Researcher: The target is a DUF2634 domain-containing protein from Bacillota.

Target sequence: MIDYKIESGDLVRKGLRDLQMVEGIGSKKQSMLIRLIVERGSFIYDEGLGSRLKLLYREKPSRVPAMADVYVREALEPEEDILIERVEVQWLDKKKILILVYFTWSEIQDRLEVII

Starting minibinder: MSEEEKKEAIHKLDLAAAYFDYVGYKGLAKIALEMRQKLANGEDFTEEEMQRYFILMHIYRRKARKFAQ

Modelled complex:
């Protein structure tokens, strides 16, 4: 005979396990992307969430690669389990900046692309 | 819920709320914030609230996955 409370507890445990199973590289890139596209300081509950990458549009062109590296590493610091290998910047068309973040997570090397 | 589980859930809810607000899903952002505040106050999710959390995270992962790729 199955107790209703026992079944309810099992459903909660199953849900937590399913959430943990989606923690792969895709979930990591999702978290990284959000930290790069959200403006730093705009989320009152976590002031460290987001990036200052929009400031690159006001930066001297010669300094943009260096500042992009600084801003990306600042934004991604809370992602403690990644190693940022390098950050590249490309200009798209007239005024759009493409950021390419090369990183390693759990021995997997990958790249994240974000348009600012 | 353990303290570690609460911290992880708050982290994910904050990311989801920031994303939902960014793309204009204000209703979903509000729900995410309300749920994270409950955990931040030291409360646990009920079974119904846990199911709602999983649905919200499913929506977040599907929407953000398309954006991230």
């Amino acid at each position: 005979m199955i107790d209703y409370k026992i079944e309810s507890g099992d459903l909660v445990r199953k849900g937590l396990r399913d959430l943990q199973m989606v923690e792969g590289i895709g979930s990591k890139k999702q978290s990284m992307l959000i930290r790069l596209i959200v403006e730093r300081g705009s989320f009152i509950y976590d002031e460290g969430l987001g990036s200052r990458l929009k400031l690159l549009y006001r930066e001297k062109p010669s300094r943009v690669p260096a500042m992009a590296d600084v801003y990306v590493r600042e934004a991604l610091e809370p992602e403690e389990d990644i190693l940022i290998e390098r950050v590249e910047v490309q200009w798209l068309d007239k005024k759009k900046i493409l950021i390419l973040v090369y990183f390693t997570w759990s021995e997997i090397q990958d790249r994240l692309e974000v348009i600012i | 819920m353990s303290e570690e589980e609460k911290k992880e859930a708050i982290h994910k809810l904050d990311l989801a709320a920031a994303y939902f607000d960014y793309v204009g899903y204000k209703g979903l952002a509000k729900i995410a914030l309300e749920m994270r505040q409950k955990l931040a106050n030291g409360e646990d999710f009920t079974e119904e609230e846990m199911q709602r959390y999983f649905i919200l995270m499913h929506i977040y992962r599907r929407k953000a996955r398309k954006f991230a790729q």

Modeller: All structures and effects discussed here are computed predictions, not measurements, and real binding may differ.

Researcher: The first step is Q37R, in the binder's second helix. What happens?

Modeller: It ranks lower than the start, which remains the baseline. A neutral amide becomes a longer, positive side chain, but neither design is placed reliably on the target, so contacts cannot explain the drop.

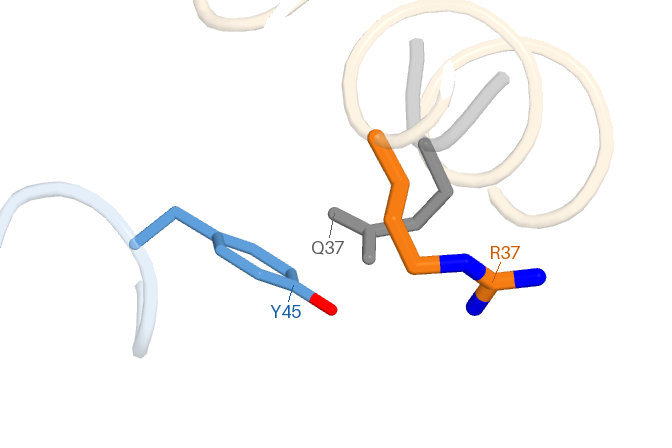
Binder swap Q37R near target Y45, with the old side chain in gray, the new one in orange and the target residue in blue. The close-ups each come from a single predicted structure, whose polar contacts are dashed; the text follows the consensus of the predictions, so the two can differ.

Researcher: What about F54R and R61N together, in helix 3?

Modeller: The pair is predicted to be deleterious and is dropped. One swap trades an aromatic ring for a charge, and the other removes a charge. The binding mode is uncertain before and after, and neither swap can be blamed individually.

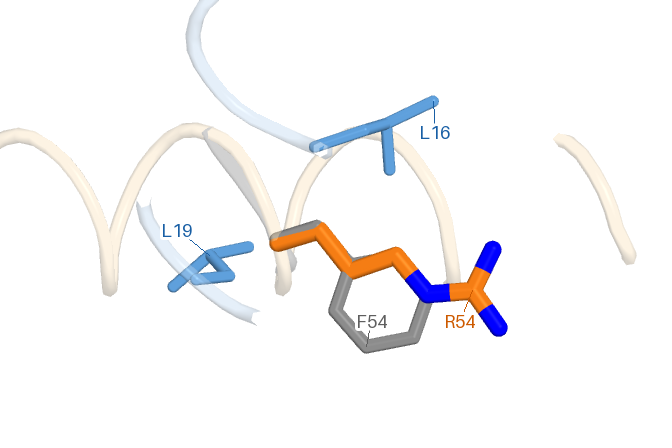
F54R with target L16 and L19, the old binder overlaid on the new pose.

Researcher: And A64K, further along that helix?

Modeller: The predicted effect is negative, so alanine stays. Lysine adds length and charge, but with no dependable placement for either design, the cause is unclear.

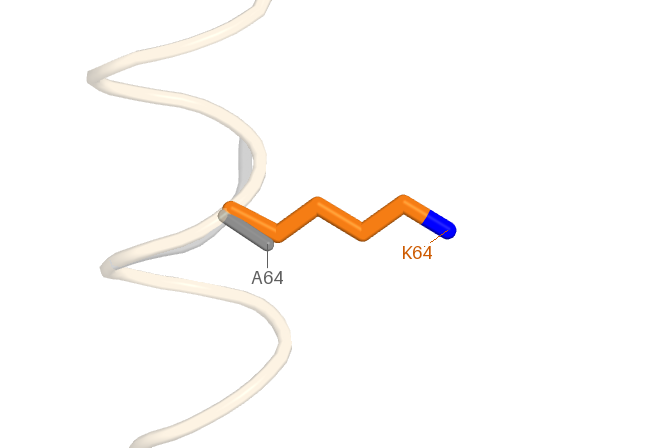
A64K, with the old binder overlaid on the new pose and no target residue close enough to draw.

Researcher: What does F67G do, near the binder's C terminus?

Modeller: It is computed to be unfavorable and is left behind. Glycine removes the side chain and generally weakens helices. That might contribute, though the docking is too uncertain to identify a lost contact.

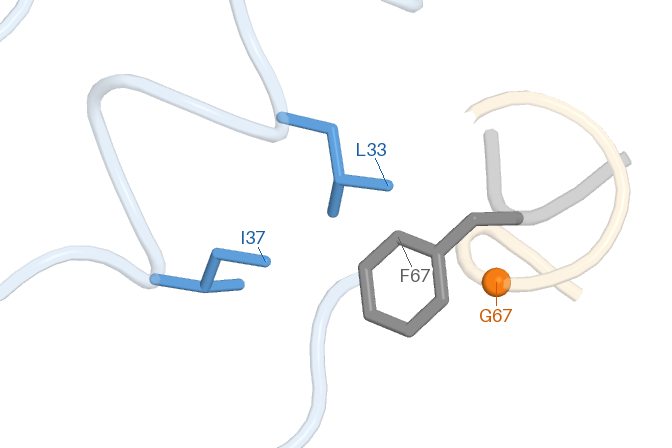
F67G with target L33 and I37.

Researcher: Back at binder position 37, how does Q37M fare?

Modeller: It is predicted to be neutral, and the baseline is unchanged. Uncharged methionine is tolerated better than arginine here, but the binder still has no well-defined position on the target.

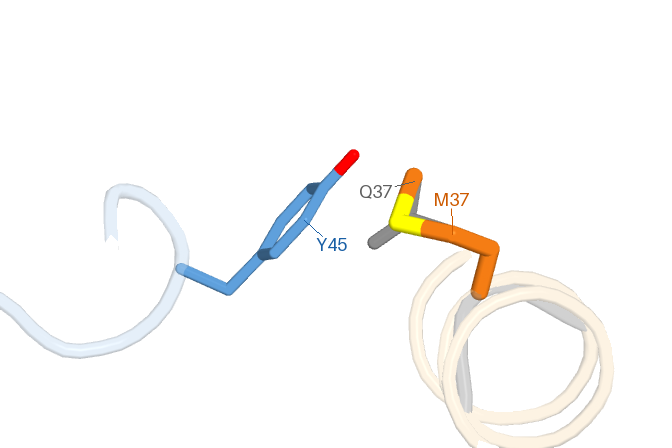
Q37M with target Y45, the old binder overlaid on the new pose.

Researcher: How about E5F, early in helix 1?

Modeller: That ranks lower, so we keep the starting sequence. An acidic side chain becomes a large hydrophobic one, but neither complex is trustworthy enough to show why that hurts.

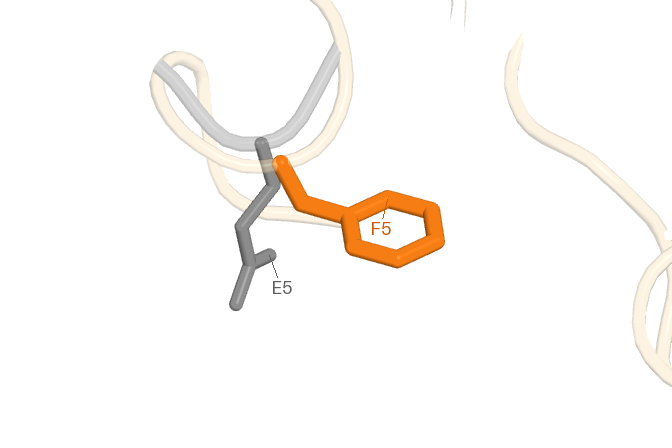
E5F, with the old binder overlaid on the new pose and no target residue within drawing range.

Researcher: What follows from I55R, in helix 3?

Modeller: It is predicted to be beneficial and becomes the baseline. The binder now has a credible placement, yet its R55 makes no consistent contact with the target. Perhaps a charged residue suits an exposed position better than isoleucine, but direct contacts do not explain the gain.

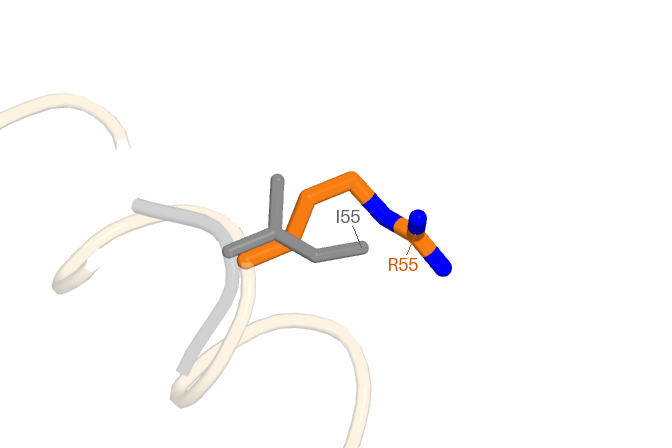
I55R, with no target residue near enough to show.

Researcher: The next step combines E8R and Y19L in helix 1. What is the result?

Modeller: The design ranks far higher, and both swaps join the baseline. Binder E8 sits near the similarly negative target E23, whereas R8 hydrogen-bonds to the backbone of target L19. At binder position 19, leucine rests against target I34, as tyrosine does.

The binder also shifts. Its M1 and E5 now meet target L19, and its H11 hydrogen-bonds to target E79. It gives up the salt bridge from its K12 to target E23, along with the contacts of its D14 and R36 with target F43 and Y45, respectively. Relief of repulsion and a better fit for the smaller leucine are both plausible, but this step cannot separate them.

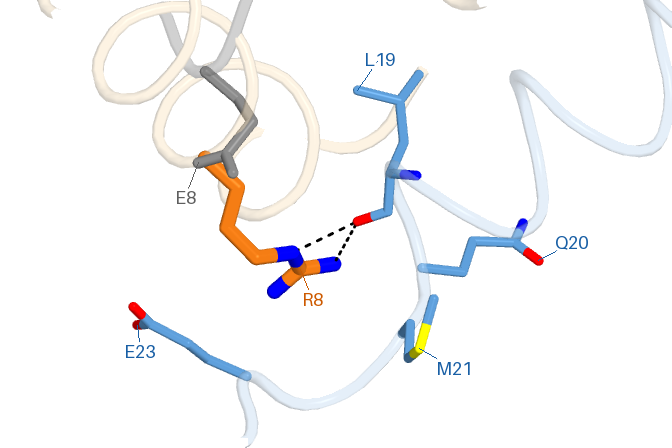
E8R with target L19, Q20, M21 and E23.

Researcher: What does D14T do in the same helix?

Modeller: It is predicted to destabilize the complex, so aspartate stays. Binder D14 only grazes target F43 and L49, and threonine brushes these and target D46 just as lightly. Elsewhere, binder E47 gains contact with target V12, while binder L33 loses contact with target F43. That lost hydrophobic packing may be the cost.

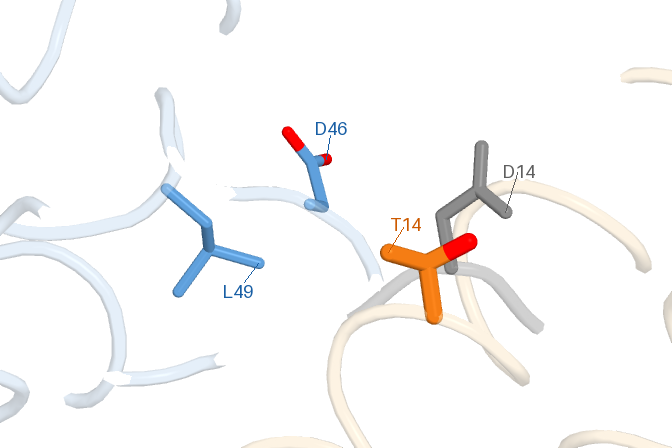
D14T with target D46 and L49.

Researcher: And L33M, in the binder's second helix?

Modeller: This swap is computed to be favorable and is carried forward. Both leucine and methionine lie against target F43 and Y45, and binder E47 picks up a contact with target V12. Since the aromatic partners are unchanged, the longer, more flexible methionine may simply fit their rings better.

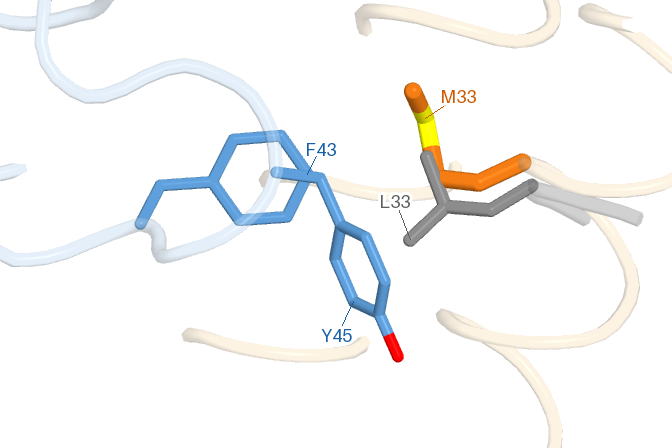
L33M with target F43 and Y45.

Researcher: How does H11K compare, in helix 1?

Modeller: It ranks about the same, and the baseline keeps histidine. The hydrogen bond to target E79 becomes a salt bridge, but the lysine also approaches the positive target K28. Binder Q51 gains a hydrogen bond to target S8, while binder K7 loses its salt bridge to target E80. These gains and losses may roughly cancel.

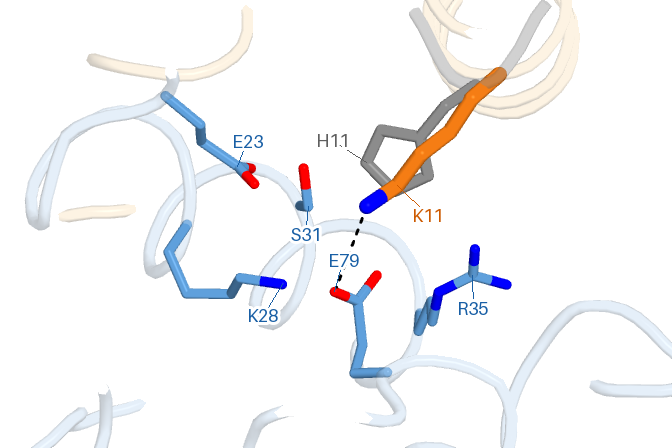
H11K with target E23, K28, S31, R35 and E79.

Researcher: What about A18L, two turns further along?

Modeller: The predicted effect is strongly negative, and alanine is retained. Binder A18 nestles against target F43 and L49, and leucine reaches target I34 and V38 as well. Binder K30 and F67 gain contacts with target Y45 and I34, respectively, but binder L15 parts from target I34 and binder A64 from target Q30. The extra bulk probably disturbs the surrounding fit, so touching more residues need not help.

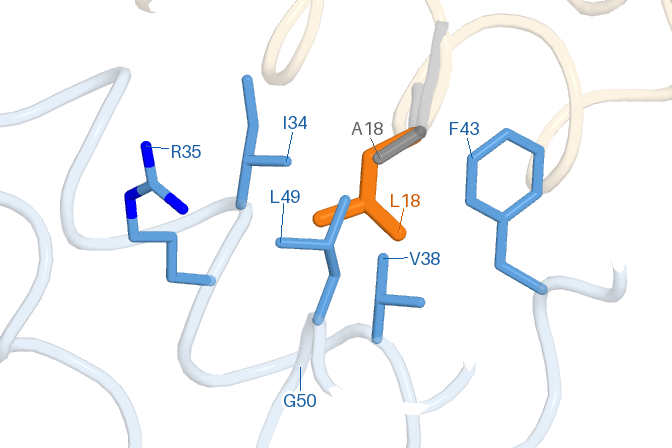
A18L with target I34, R35, V38, F43, L49 and G50.

Researcher: Returning to the end of helix 3, what does F67L do?

Modeller: It is predicted to stabilize the complex and enters the baseline. Phenylalanine contacts target L33 and I37, while leucine keeps only I37, and the salt bridge from binder K7 to target E80 disappears. Those losses do not explain a gain. A compact, helix-friendly hydrophobic residue may suit this spot, which would also fit the lower rank of glycine, although that swap has a different background.

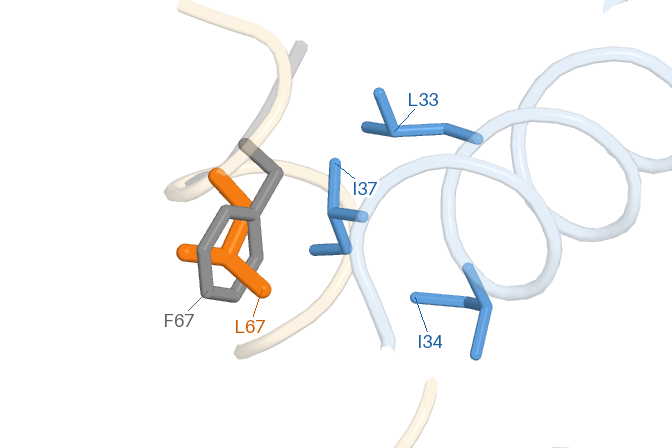
F67L with target L33, I34 and I37.

Researcher: And F54N, earlier in that helix?

Modeller: The computed effect is neutral, so phenylalanine stays. Either side chain lies along target K14 and G15, suggesting that this contact does not require an aromatic ring.

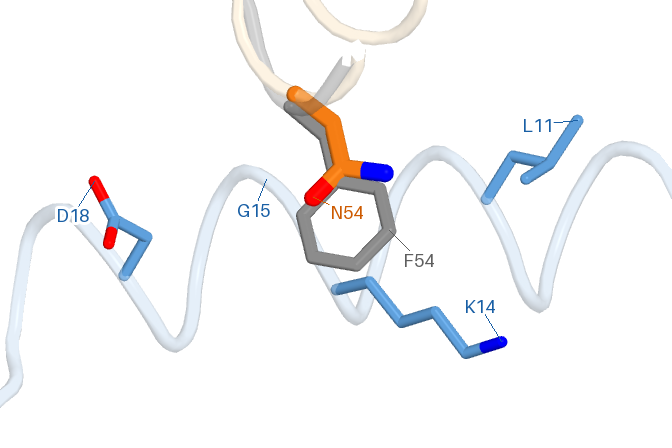
F54N with target L11, K14, G15 and D18.

Researcher: What happens with A18K, back in helix 1?

Modeller: It is predicted to be highly deleterious and is discarded. Alanine sits against target F43 and L49, but with lysine the binder can no longer be placed with confidence. A charge is probably unwelcome on that hydrophobic patch, and since leucine also ranks far lower, size looks like the shared problem.

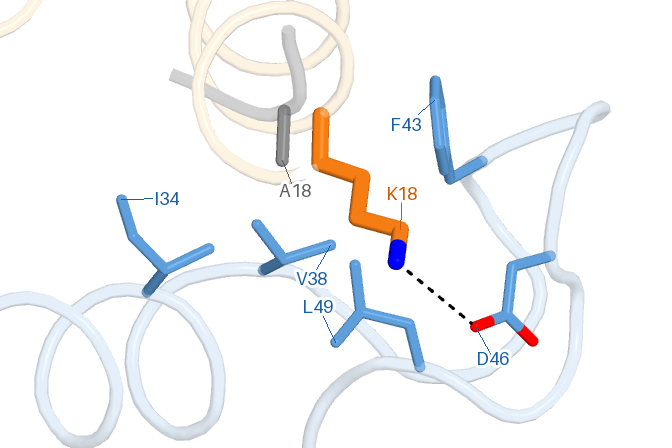
A18K with target I34, V38, F43, D46 and L49.

Researcher: How does Y22S fare, one turn onward?

Modeller: Its rank is essentially unchanged, and the baseline keeps tyrosine. The ring leans on target I37 and V38, whereas serine only skims V38. The salt bridge between binder K7 and target E80 returns. That may compensate, or the ring may contribute little.

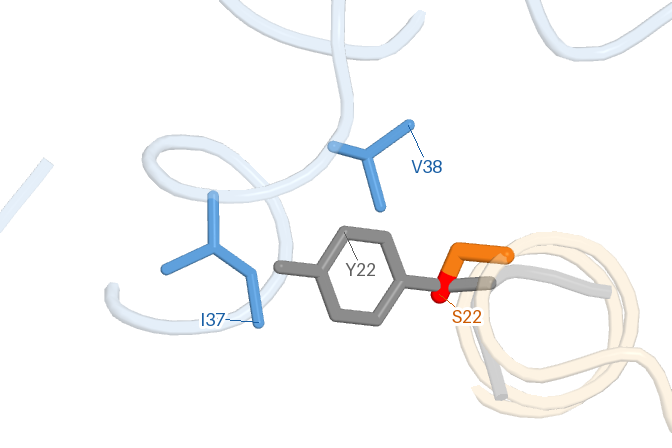
Y22S with target I37 and V38.

Researcher: And L15E, in the middle of helix 1?

Modeller: It is computed to be very unfavorable, so leucine stays. Binder L15 fits against target S31, I34 and R35. Glutamate still touches S31, hydrogen-bonds to it and forms a salt bridge with R35, but it loses I34 and brings negative charge near target E79. The new polar bonds apparently cannot repay the lost packing, the repulsion and the cost of shedding water.

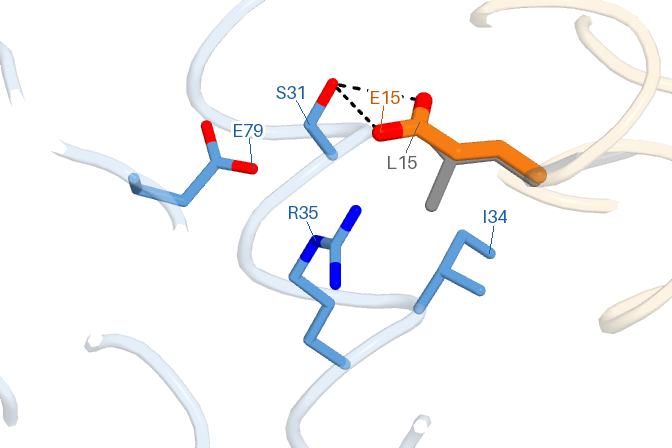
L15E with target S31, I34, R35 and E79.

Researcher: Which design ranks highest overall?

Modeller: The one carrying E8R, Y19L, L33M, I55R and F67L. It ranks far higher than the start, and its interface is predicted with confidence.

Its sequence is: MSEEEKKRAIHKLDLAAALFDYVGYKGLAKIAMEMRQKLANGEDFTEEEMQRYFRLMHIYRRKARKLAQ

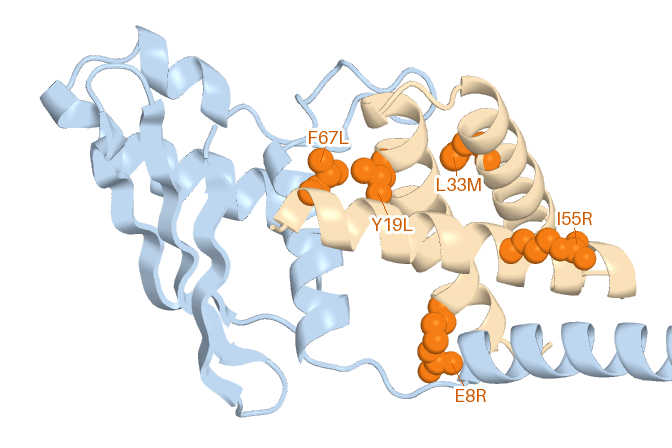
The final complex, with the target in pale blue, the binder in pale orange and the side chains that differ from the start as orange spheres.

Researcher: So what does this target want from a binder?

Modeller: The predictions favor a closely fitted hydrophobic face on helix 1. Binder L15 and L19 cover target I34, and a small residue, alanine, at binder position 18 meets target F43 and L49. From helix 2, methionine at position 33 is preferred to leucine against target F43 and Y45.

Polar contacts surround that face in the model. Binder R8 hydrogen-bonds to the backbone of target L19, binder E5 to target Q20 and binder H11 to target E79. Target D18 takes salt bridges from binder K12 and R61 and a hydrogen bond from binder Y53, while binder M50 lies across target V12, G15, L16 and L19, although no step isolates those contacts. Helix 3 also does better with arginine than isoleucine at 55, and with leucine than phenylalanine at 67, beside target I37. Binder positions 11, 22 and 54 tolerate lysine, serine and asparagine, respectively.

The predictions argue against threonine at binder position 14, and possibly against an acid at position 8 near target E23. Above all, they disfavor a large side chain at binder position 18 and a negative charge in place of binder L15, even one that forms a salt bridge.